# Mutating a nanobody against a cyclic-phosphate processing receiver domain

The starting design was a 114-residue nanobody (VHH) set against a mostly helical patch of its target, a cyclic-phosphate processing receiver domain-containing protein from Lactobacillaceae. The target sequence may represent just one domain of that protein.

Target: MKLFLDDLRNVPEGWELVNTVPELEEVFLKHKDQVTHISLDNSLGWNTPQGKTFVDDFIEHQWDVENIWLHSSDFMAVDYMKEQLDIARRGGVISENIKVQIKNYPEDYK

Starting nanobody: QVQLVESGGGLVQAEGSLRLSCLVSGDNFSRSLLGWYRQAPGKQREFVARIFGERIIKYADSVRGRFTISKDNSKKTLYLQMGSLQPEDTAVYYCRLISYYDYWGQGTQVTVSS

In silico complex, binder last:
Amino acid sequence: MKLFLDDLRNVPEGWELVNTVPELEEVFLKHKDQVTHISLDNSLGWNTPQGKTFVDDFIEHQWDVENIWLHSSDFMAVDYMKEQLDIARRGGVISENIKVQIKNYPEDYK
Amino acid sequence: QVQLVESGGGLVQAEGSLRLSCLVSGDNFSRSLLGWYRQAPGKQREFVARIFGERIIKYADSVRGRFTISKDNSKKTLYLQMGSLQPEDTAVYYCRLISYYDYWGQGTQVTVSS
Repeated sequence: MKLFLDDLRNVPEGWELVNTVPELEEVFLKHKDQVTHISLDNSLGWNTPQGKTFVDDFIEHQWDVENIWLHSSDFMAVDYMKEQLDIARRGGVISENIKVQIKNYPEDYK
Repeated sequence: QVQLVESGGGLVQAEGSLRLSCLVSGDNFSRSLLGWYRQAPGKQREFVARIFGERIIKYADSVRGRFTISKDNSKKTLYLQMGSLQPEDTAVYYCRLISYYDYWGQGTQVTVSS
């Protein structure tokens, strides 16, 4: 199961769209053993938590997933999310086996 | 370039208390994972406590309930409040910072007499 966090309605083939961080967390926790990929945008609208909030929660609860992808054009948010995930992995807070990658192109999802 | 300087070590009687400080220069202190390790004579260096962000804290079982890790982001200082000290706590205590790189301080001696 591959979860795509974005406020747009266009989702890559084979991915499940979630529009908000609370929705992502609900679906992720319900299907924890089946989720293999989470891909994050940061800007999700003016009245909802940004995608980096999911990264903060993921680290705080010490969750686990095989792949976290970052598909946001918000360069500062991507730097924050990647830095925090990298530190948490190296520090043993979350699994070092989690693959964190920046995936900004449609071909990355094929 | 990051430097870590420990202070606050010394000689204390059993059941006493000490507060260790680690001053960090350079790098992004508030976004880093910070920790304390210790090494007793003839033993391997062992984990004591770590903090990531404001609330993600872990202690070694041997110090749980007696030691408290904390930090002050504005002073770029990591603390270890050590209470109910025992002779077995005698060691050199090291500060560690994980950011882009992994950094260690040079250590501060804590000696607990009976």

Residues are numbered sequentially along each chain, not by an antibody scheme. All structures and binding outcomes here are computed predictions, with no measurements behind them.

All three binding loops reached the target. In CDR1, Arg31 lay against target Tyr80, formed a salt bridge with Glu83 and made a backbone hydrogen bond to Gln84, while Leu33 rested on target Gly91. In CDR2, Phe52 contacted target Ile59, Gln84, Ile87 and Ala88, Arg55 paired with target Glu60, and Ile56 lay against target Ile59 and Glu60. In CDR3, Ile98 leaned on target Arg90, to which Ser99 and Tyr100 made backbone hydrogen bonds.

Each round mutated the nanobody and compared the result with the parent, the best design so far.

## Round 1

With Phe52 mutated to Leu, the target was predicted to be held far more weakly. Leucine gave up the ring's contacts with target Ile59, Gln84, Ile87 and Ala88 for Val93 alone, and the nanobody's Arg31 lost its hydrogen bond to target Gln84. This largely nonpolar patch probably needed the broad aromatic ring, so Phe52 stayed.

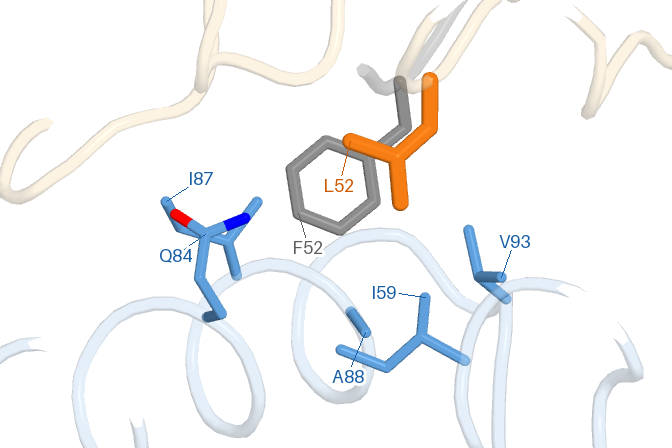
Phe52 to Leu near target Ile59, Gln84, Ile87, Ala88 and Val93, with the old side chain gray, the new one orange and target residues blue. These views use one predicted model apiece and draw its polar contacts as dashes; the text counts only contacts that most of the models share.

## Round 2

Ile56 to Met with Ser99 to His amounted to a predicted setback. Met56 still met target Ile59 and Glu60. His99 kept the backbone bond to target Arg90, hydrogen-bonded to Glu83 and pressed against Glu83 and Ile87. These added contacts did not explain the decline, and the pair was dropped.

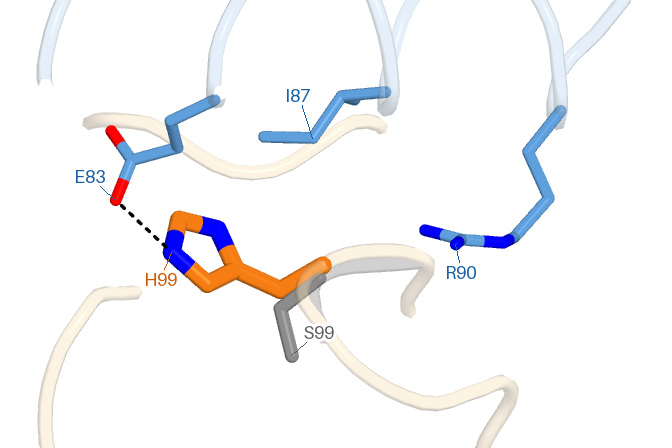
Ser99 to His beside target Glu83, Ile87 and Arg90.

## Round 3

Applied together, Leu33 to Val and Ile56 to Arg were predicted to be highly detrimental. The variant could not be placed reliably on the target. Valine may have fallen short of target Gly91, or arginine may have been too large beside target Ile59 and Glu60. Neither was kept.

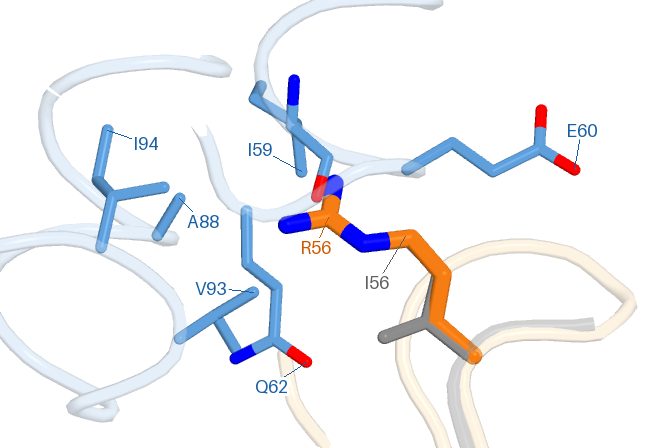
Ile56 to Arg, overlaid on the parent's pose, near target Ile59, Glu60 and Gln62.

## Round 4

Against the parent, Ser32 to Ile was predicted to give a far poorer binder and was discarded. Serine in CDR1 had only grazed target Ile87, and isoleucine found no lasting contact. The nanobody's Arg50 gained a hydrogen bond to the backbone of target Gly92, but Phe52 left target Ala88. The branched side chain may have disturbed how the loops sat.

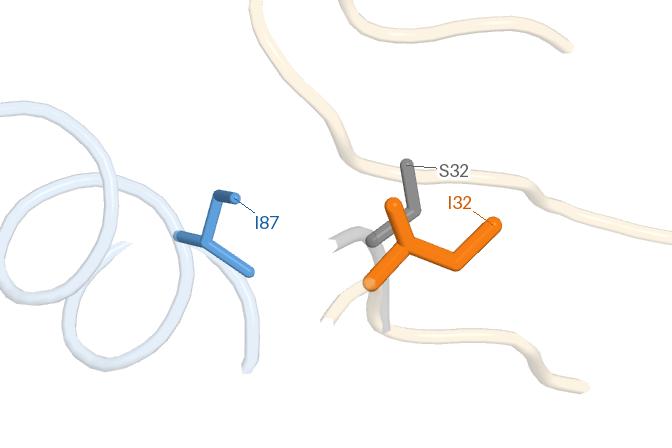
Ser32 to Ile near target Ile87.

## Round 5

With Arg31 mutated to Leu and Ile98 to Leu, the target was expected to be held more tightly. Leu31 gave up the salt bridge to target Glu83 but still lay on Tyr80 and bonded to Gln84. Leu98, like isoleucine, leaned on target Arg90. A nonpolar side chain plausibly suited the tyrosine ring, although neither mutation could be credited alone. Both entered the new parent.

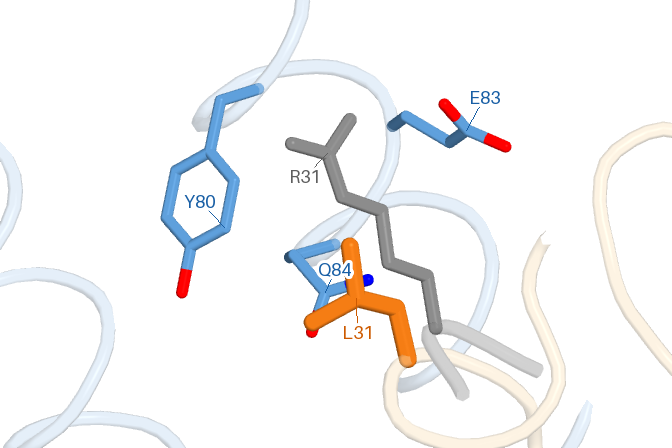
Arg31 to Leu beside target Tyr80, Glu83 and Gln84.

## Round 6

The predicted result of Ser99 to Asn with Tyr101 to Phe was a setback. Asn99 preserved the backbone bond to target Arg90, and Phe101 in CDR3 brushed that residue as lightly as tyrosine had. The contacts offered no explanation, and the parent stood.

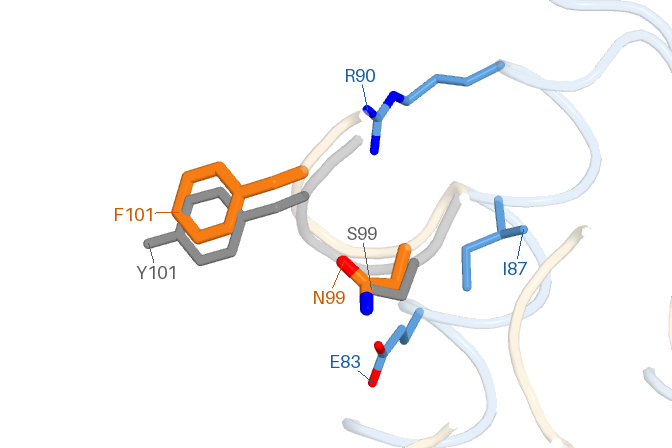
Ser99 to Asn and Tyr101 to Phe near target Glu83, Ile87 and Arg90.

## Round 7

In this nanobody, Leu33 to Thr with Arg50 to Ile was predicted to harm binding severely. In the parent, Leu33 rested on target Gly91 and Arg50 of CDR2 on target Val93, but the variant had no dependable binding position. Shortening both side chains may have removed support at this end of the target helix. Both were set aside.

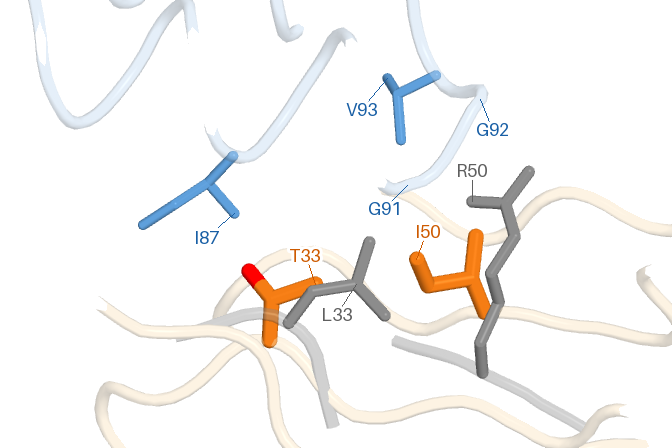
Arg50 to Ile and Leu33 to Thr near target Gly91, Gly92 and Val93.

## Round 8

Relative to the parent, Leu31 to Phe with Ser99 to Glu made a much poorer predicted binder and was rejected. Its placement was too uncertain to assign contacts. Phenylalanine may have crowded target Tyr80 and Gln84, or glutamate may have been repelled by target Glu83.

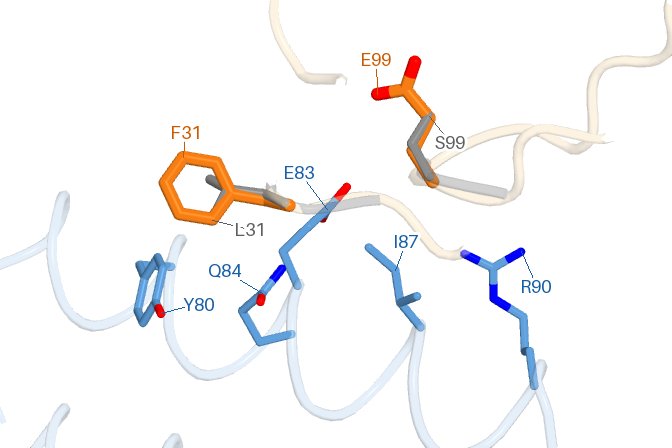
Leu31 to Phe and Ser99 to Glu near target Tyr80, Glu83, Gln84 and Arg90.

## Round 9

Were Leu98 to Gln and Tyr101 to Gln adopted, the predicted grip would weaken. Gln98 no longer leaned on target Arg90 and only skimmed Ile87 and Gly91, while Gln101 made no persistent contact. Nanobody Leu33 and Tyr100 picked up target Val93 and Glu83, respectively. Losing nonpolar contact with the arginine's long stem was a plausible cost. The parent was retained.

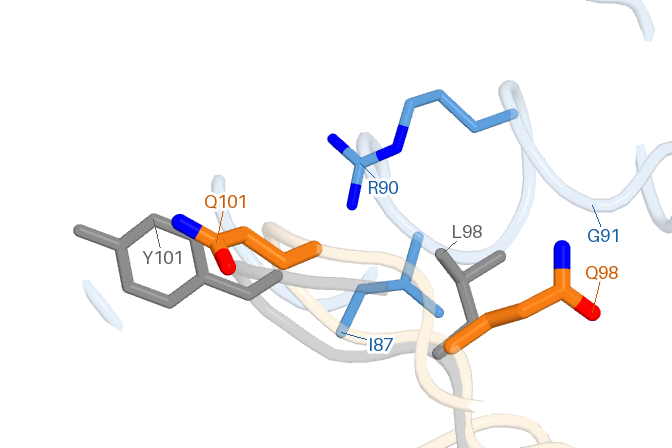
Leu98 to Gln and Tyr101 to Gln near target Ile87, Arg90 and Gly91.

## Round 10

Tyr100 to Arg was a predicted improvement. In the parent, tyrosine made only glancing contact with target Glu83 and Arg90, whereas arginine formed a salt bridge with Glu83. As the sole mutation, it earned the credit, probably by giving that acid the positive partner it had lost in round 5. Arg100 was carried forward.

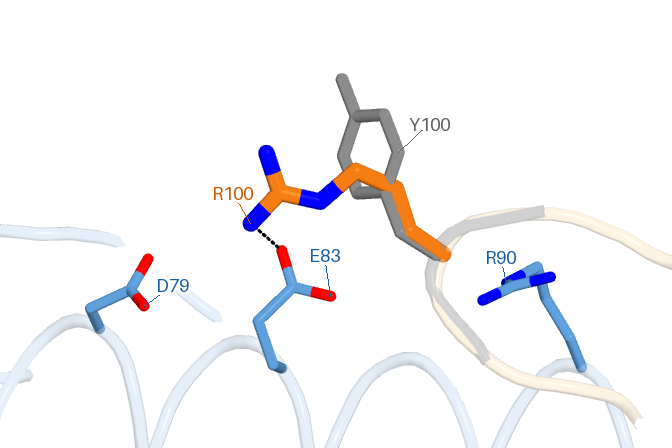
Tyr100 to Arg near target Asp79, Glu83 and Arg90.

## Round 11

Applied to the new parent, Leu31 to Asn with Leu98 to Thr was predicted to be very damaging. Asn31 kept the backbone bond to target Gln84 but no longer nestled against it or Tyr80. Thr98 scarcely reached target Ile87 and Arg90. The polar replacements apparently sacrificed two useful nonpolar contacts, so both leucines stayed.

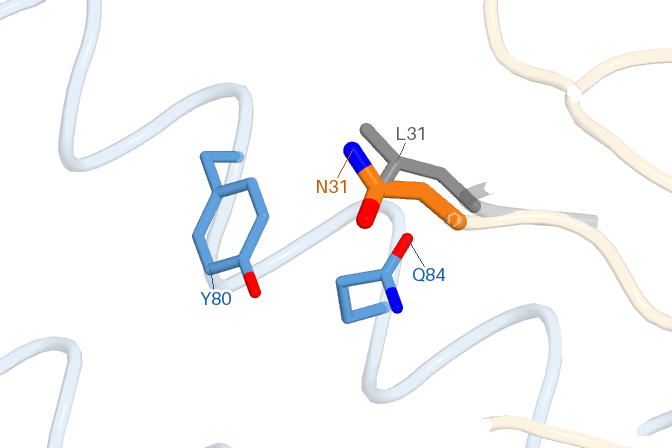
Leu31 to Asn beside target Tyr80 and Gln84.

## Round 12

Against the parent, Ile56 to Val with Tyr101 to Gly was predicted to give a better binder. Val56 released target Ile59 but stayed on Glu60. Gly101 grazed target Arg90, where tyrosine no longer had a regular contact, and nanobody Arg100 now also lay against target Glu83. Less bulk may have let the loops settle, though the two effects could not be separated. The pair became part of the parent.

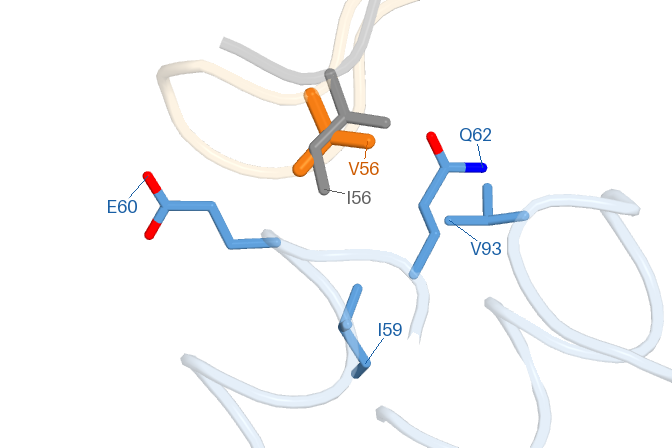
Ile56 to Val near target Ile59, Glu60, Gln62 and Val93.

## Round 13

With Ser99 mutated to Asn and Arg100 to Asp, a weaker hold was predicted. Asn99 kept the backbone bond to target Arg90. The parent's Arg100 formed salt bridges with target Asp79 and Glu83 and backbone bonds to Glu83 and Arg90, but Asp100 merely brushed Arg90. A negative charge probably suited the two acids poorly, and the pair was dropped.

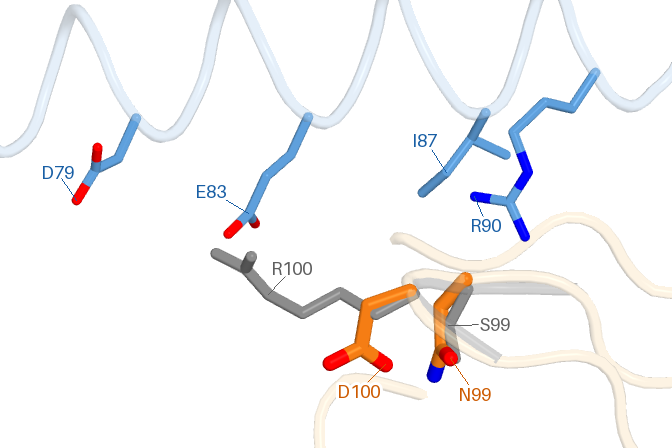
Arg100 to Asp and Ser99 to Asn near target Asp79, Glu83 and Arg90.

## Round 14

Leu98 to Ile with Arg100 to Tyr, both reversions, came out as a predicted setback. Ile98 still leaned on target Arg90. Tyr100 lay against target Glu83 but lacked arginine's salt bridges and backbone bonds, the likelier cause given round 10. The parent was unchanged.

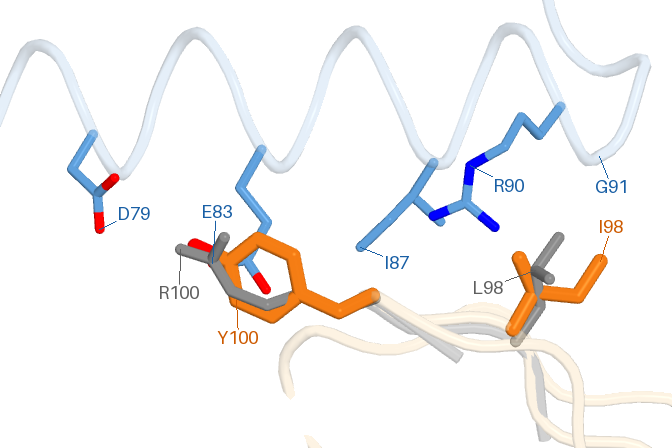
Arg100 to Tyr and Leu98 to Ile near target Asp79, Glu83 and Arg90.

## Round 15

Introduced together, Leu31 to Ser and Ser99 to Tyr were predicted to be strongly detrimental. Ser31 retained only the backbone bond to target Gln84. Tyr99 kept its bond to target Arg90, hydrogen-bonded to Glu83 and pressed on Glu83 and Ile87, while nanobody Arg100 stopped lying against Glu83. Tyrosine may have crowded its neighbor, compounding the lost leucine contacts. Neither mutation was retained.

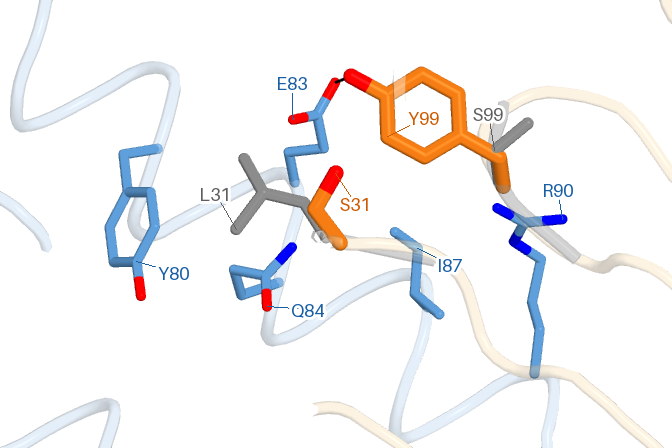
Ser99 to Tyr and Leu31 to Ser near target Tyr80, Glu83, Gln84 and Ile87.

## Round 16

Compared with the parent, Leu33 to Tyr with Ser99 to Trp was expected to leave a far poorer binder. Tyr33 still rested on target Gly91, and Trp99 added contact with target Ile87 to the backbone bond with Arg90. The contacts did not account for the drop, though the rings may have been too bulky. Both were discarded.

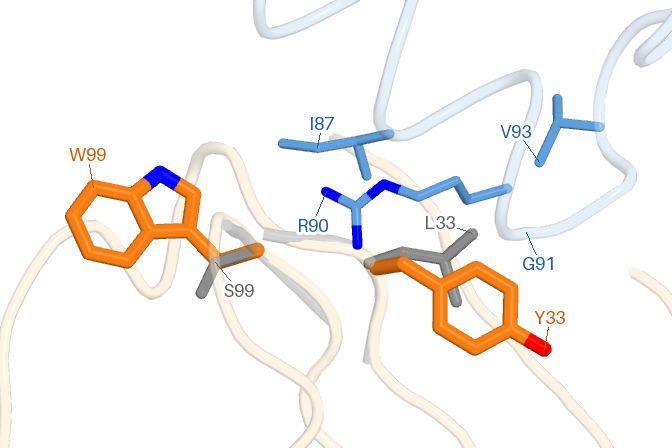
Ser99 to Trp and Leu33 to Tyr near target Ile87, Arg90 and Gly91.

## Round 17

Were Ser99 to Thr and Arg100 to Phe adopted, the modelled hold would be much weaker. Thr99 maintained the backbone bond to target Arg90. Phe100 lay against target Glu83, but an uncharged ring could not replace the salt bridges to Asp79 and Glu83, which probably explained part of the loss. The parent stood.

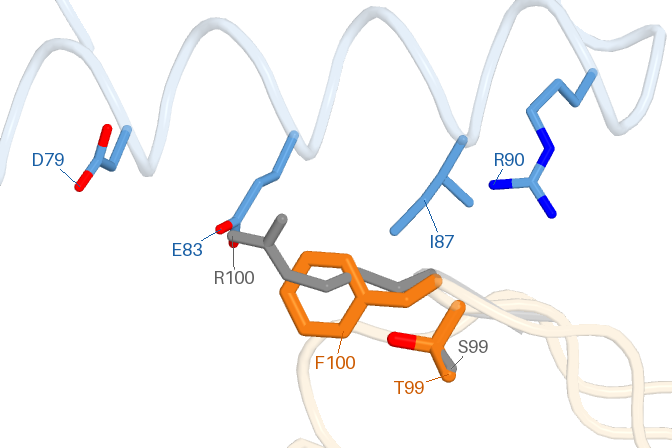
Arg100 to Phe and Ser99 to Thr near target Asp79, Glu83 and Arg90.

## Round 18

Val56 to His was a large predicted setback. Valine had contacted only target Glu60, whereas histidine hydrogen-bonded to the backbone of target Ile59 and Glu60 and pressed against both, plus Gln62 and Val93. Crowding or burial of the polar ring may have outweighed these gains, consistent with the methionine and arginine variants. Val56 stayed.

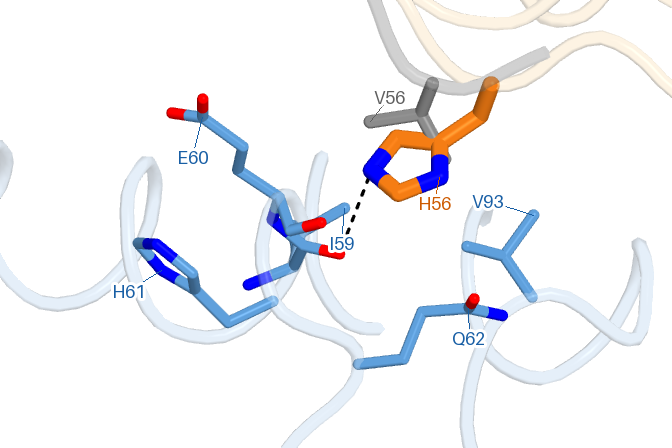
Val56 to His near target Ile59, Glu60, Gln62 and Val93.

## The final design

The best design was the parent from round 12, carrying Arg31 to Leu, Ile56 to Val, Ile98 to Leu, Tyr100 to Arg and Tyr101 to Gly. It was predicted to bind far better than the starting design, with a confidently modelled interface.

Final nanobody: QVQLVESGGGLVQAEGSLRLSCLVSGDNFSLSLLGWYRQAPGKQREFVARIFGERVIKYADSVRGRFTISKDNSKKTLYLQMGSLQPEDTAVYYCRLLSRGDYWGQGTQVTVSS

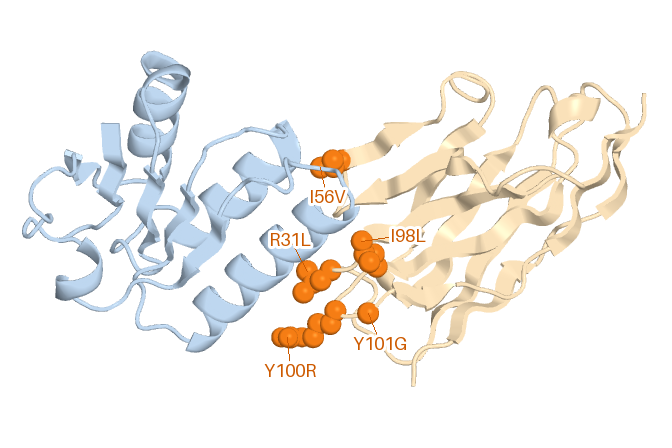
The final complex, with the target pale blue, the nanobody pale orange and side chains that differ from the start as orange spheres.

## What the target wanted

The predictions favored a nonpolar center with charged partners at its edges. Nanobody Phe52 covered target Ile59, Gln84, Ile87, Ala88 and Val93. Arg100 paired with target Asp79 and Glu83, while Arg55, never varied, paired with target Glu60. Leucines suited nanobody position 31 against target Tyr80 and Gln84, position 33 against Gly91 and position 98 against Arg90, although these were only tested in paired mutations.

Elsewhere in the nanobody, the predictions favored small residues: Ser32, Val56 against target Glu60, Ser99 with its backbone bond to target Arg90, and Gly101. The evidence at positions 99 and 101 also came only from pairs. The changes to avoid were shrinking Phe52, removing the positive charge at 100, making 31 or 98 polar, and adding bulk at 32, 56 or 99, even where it created more contacts.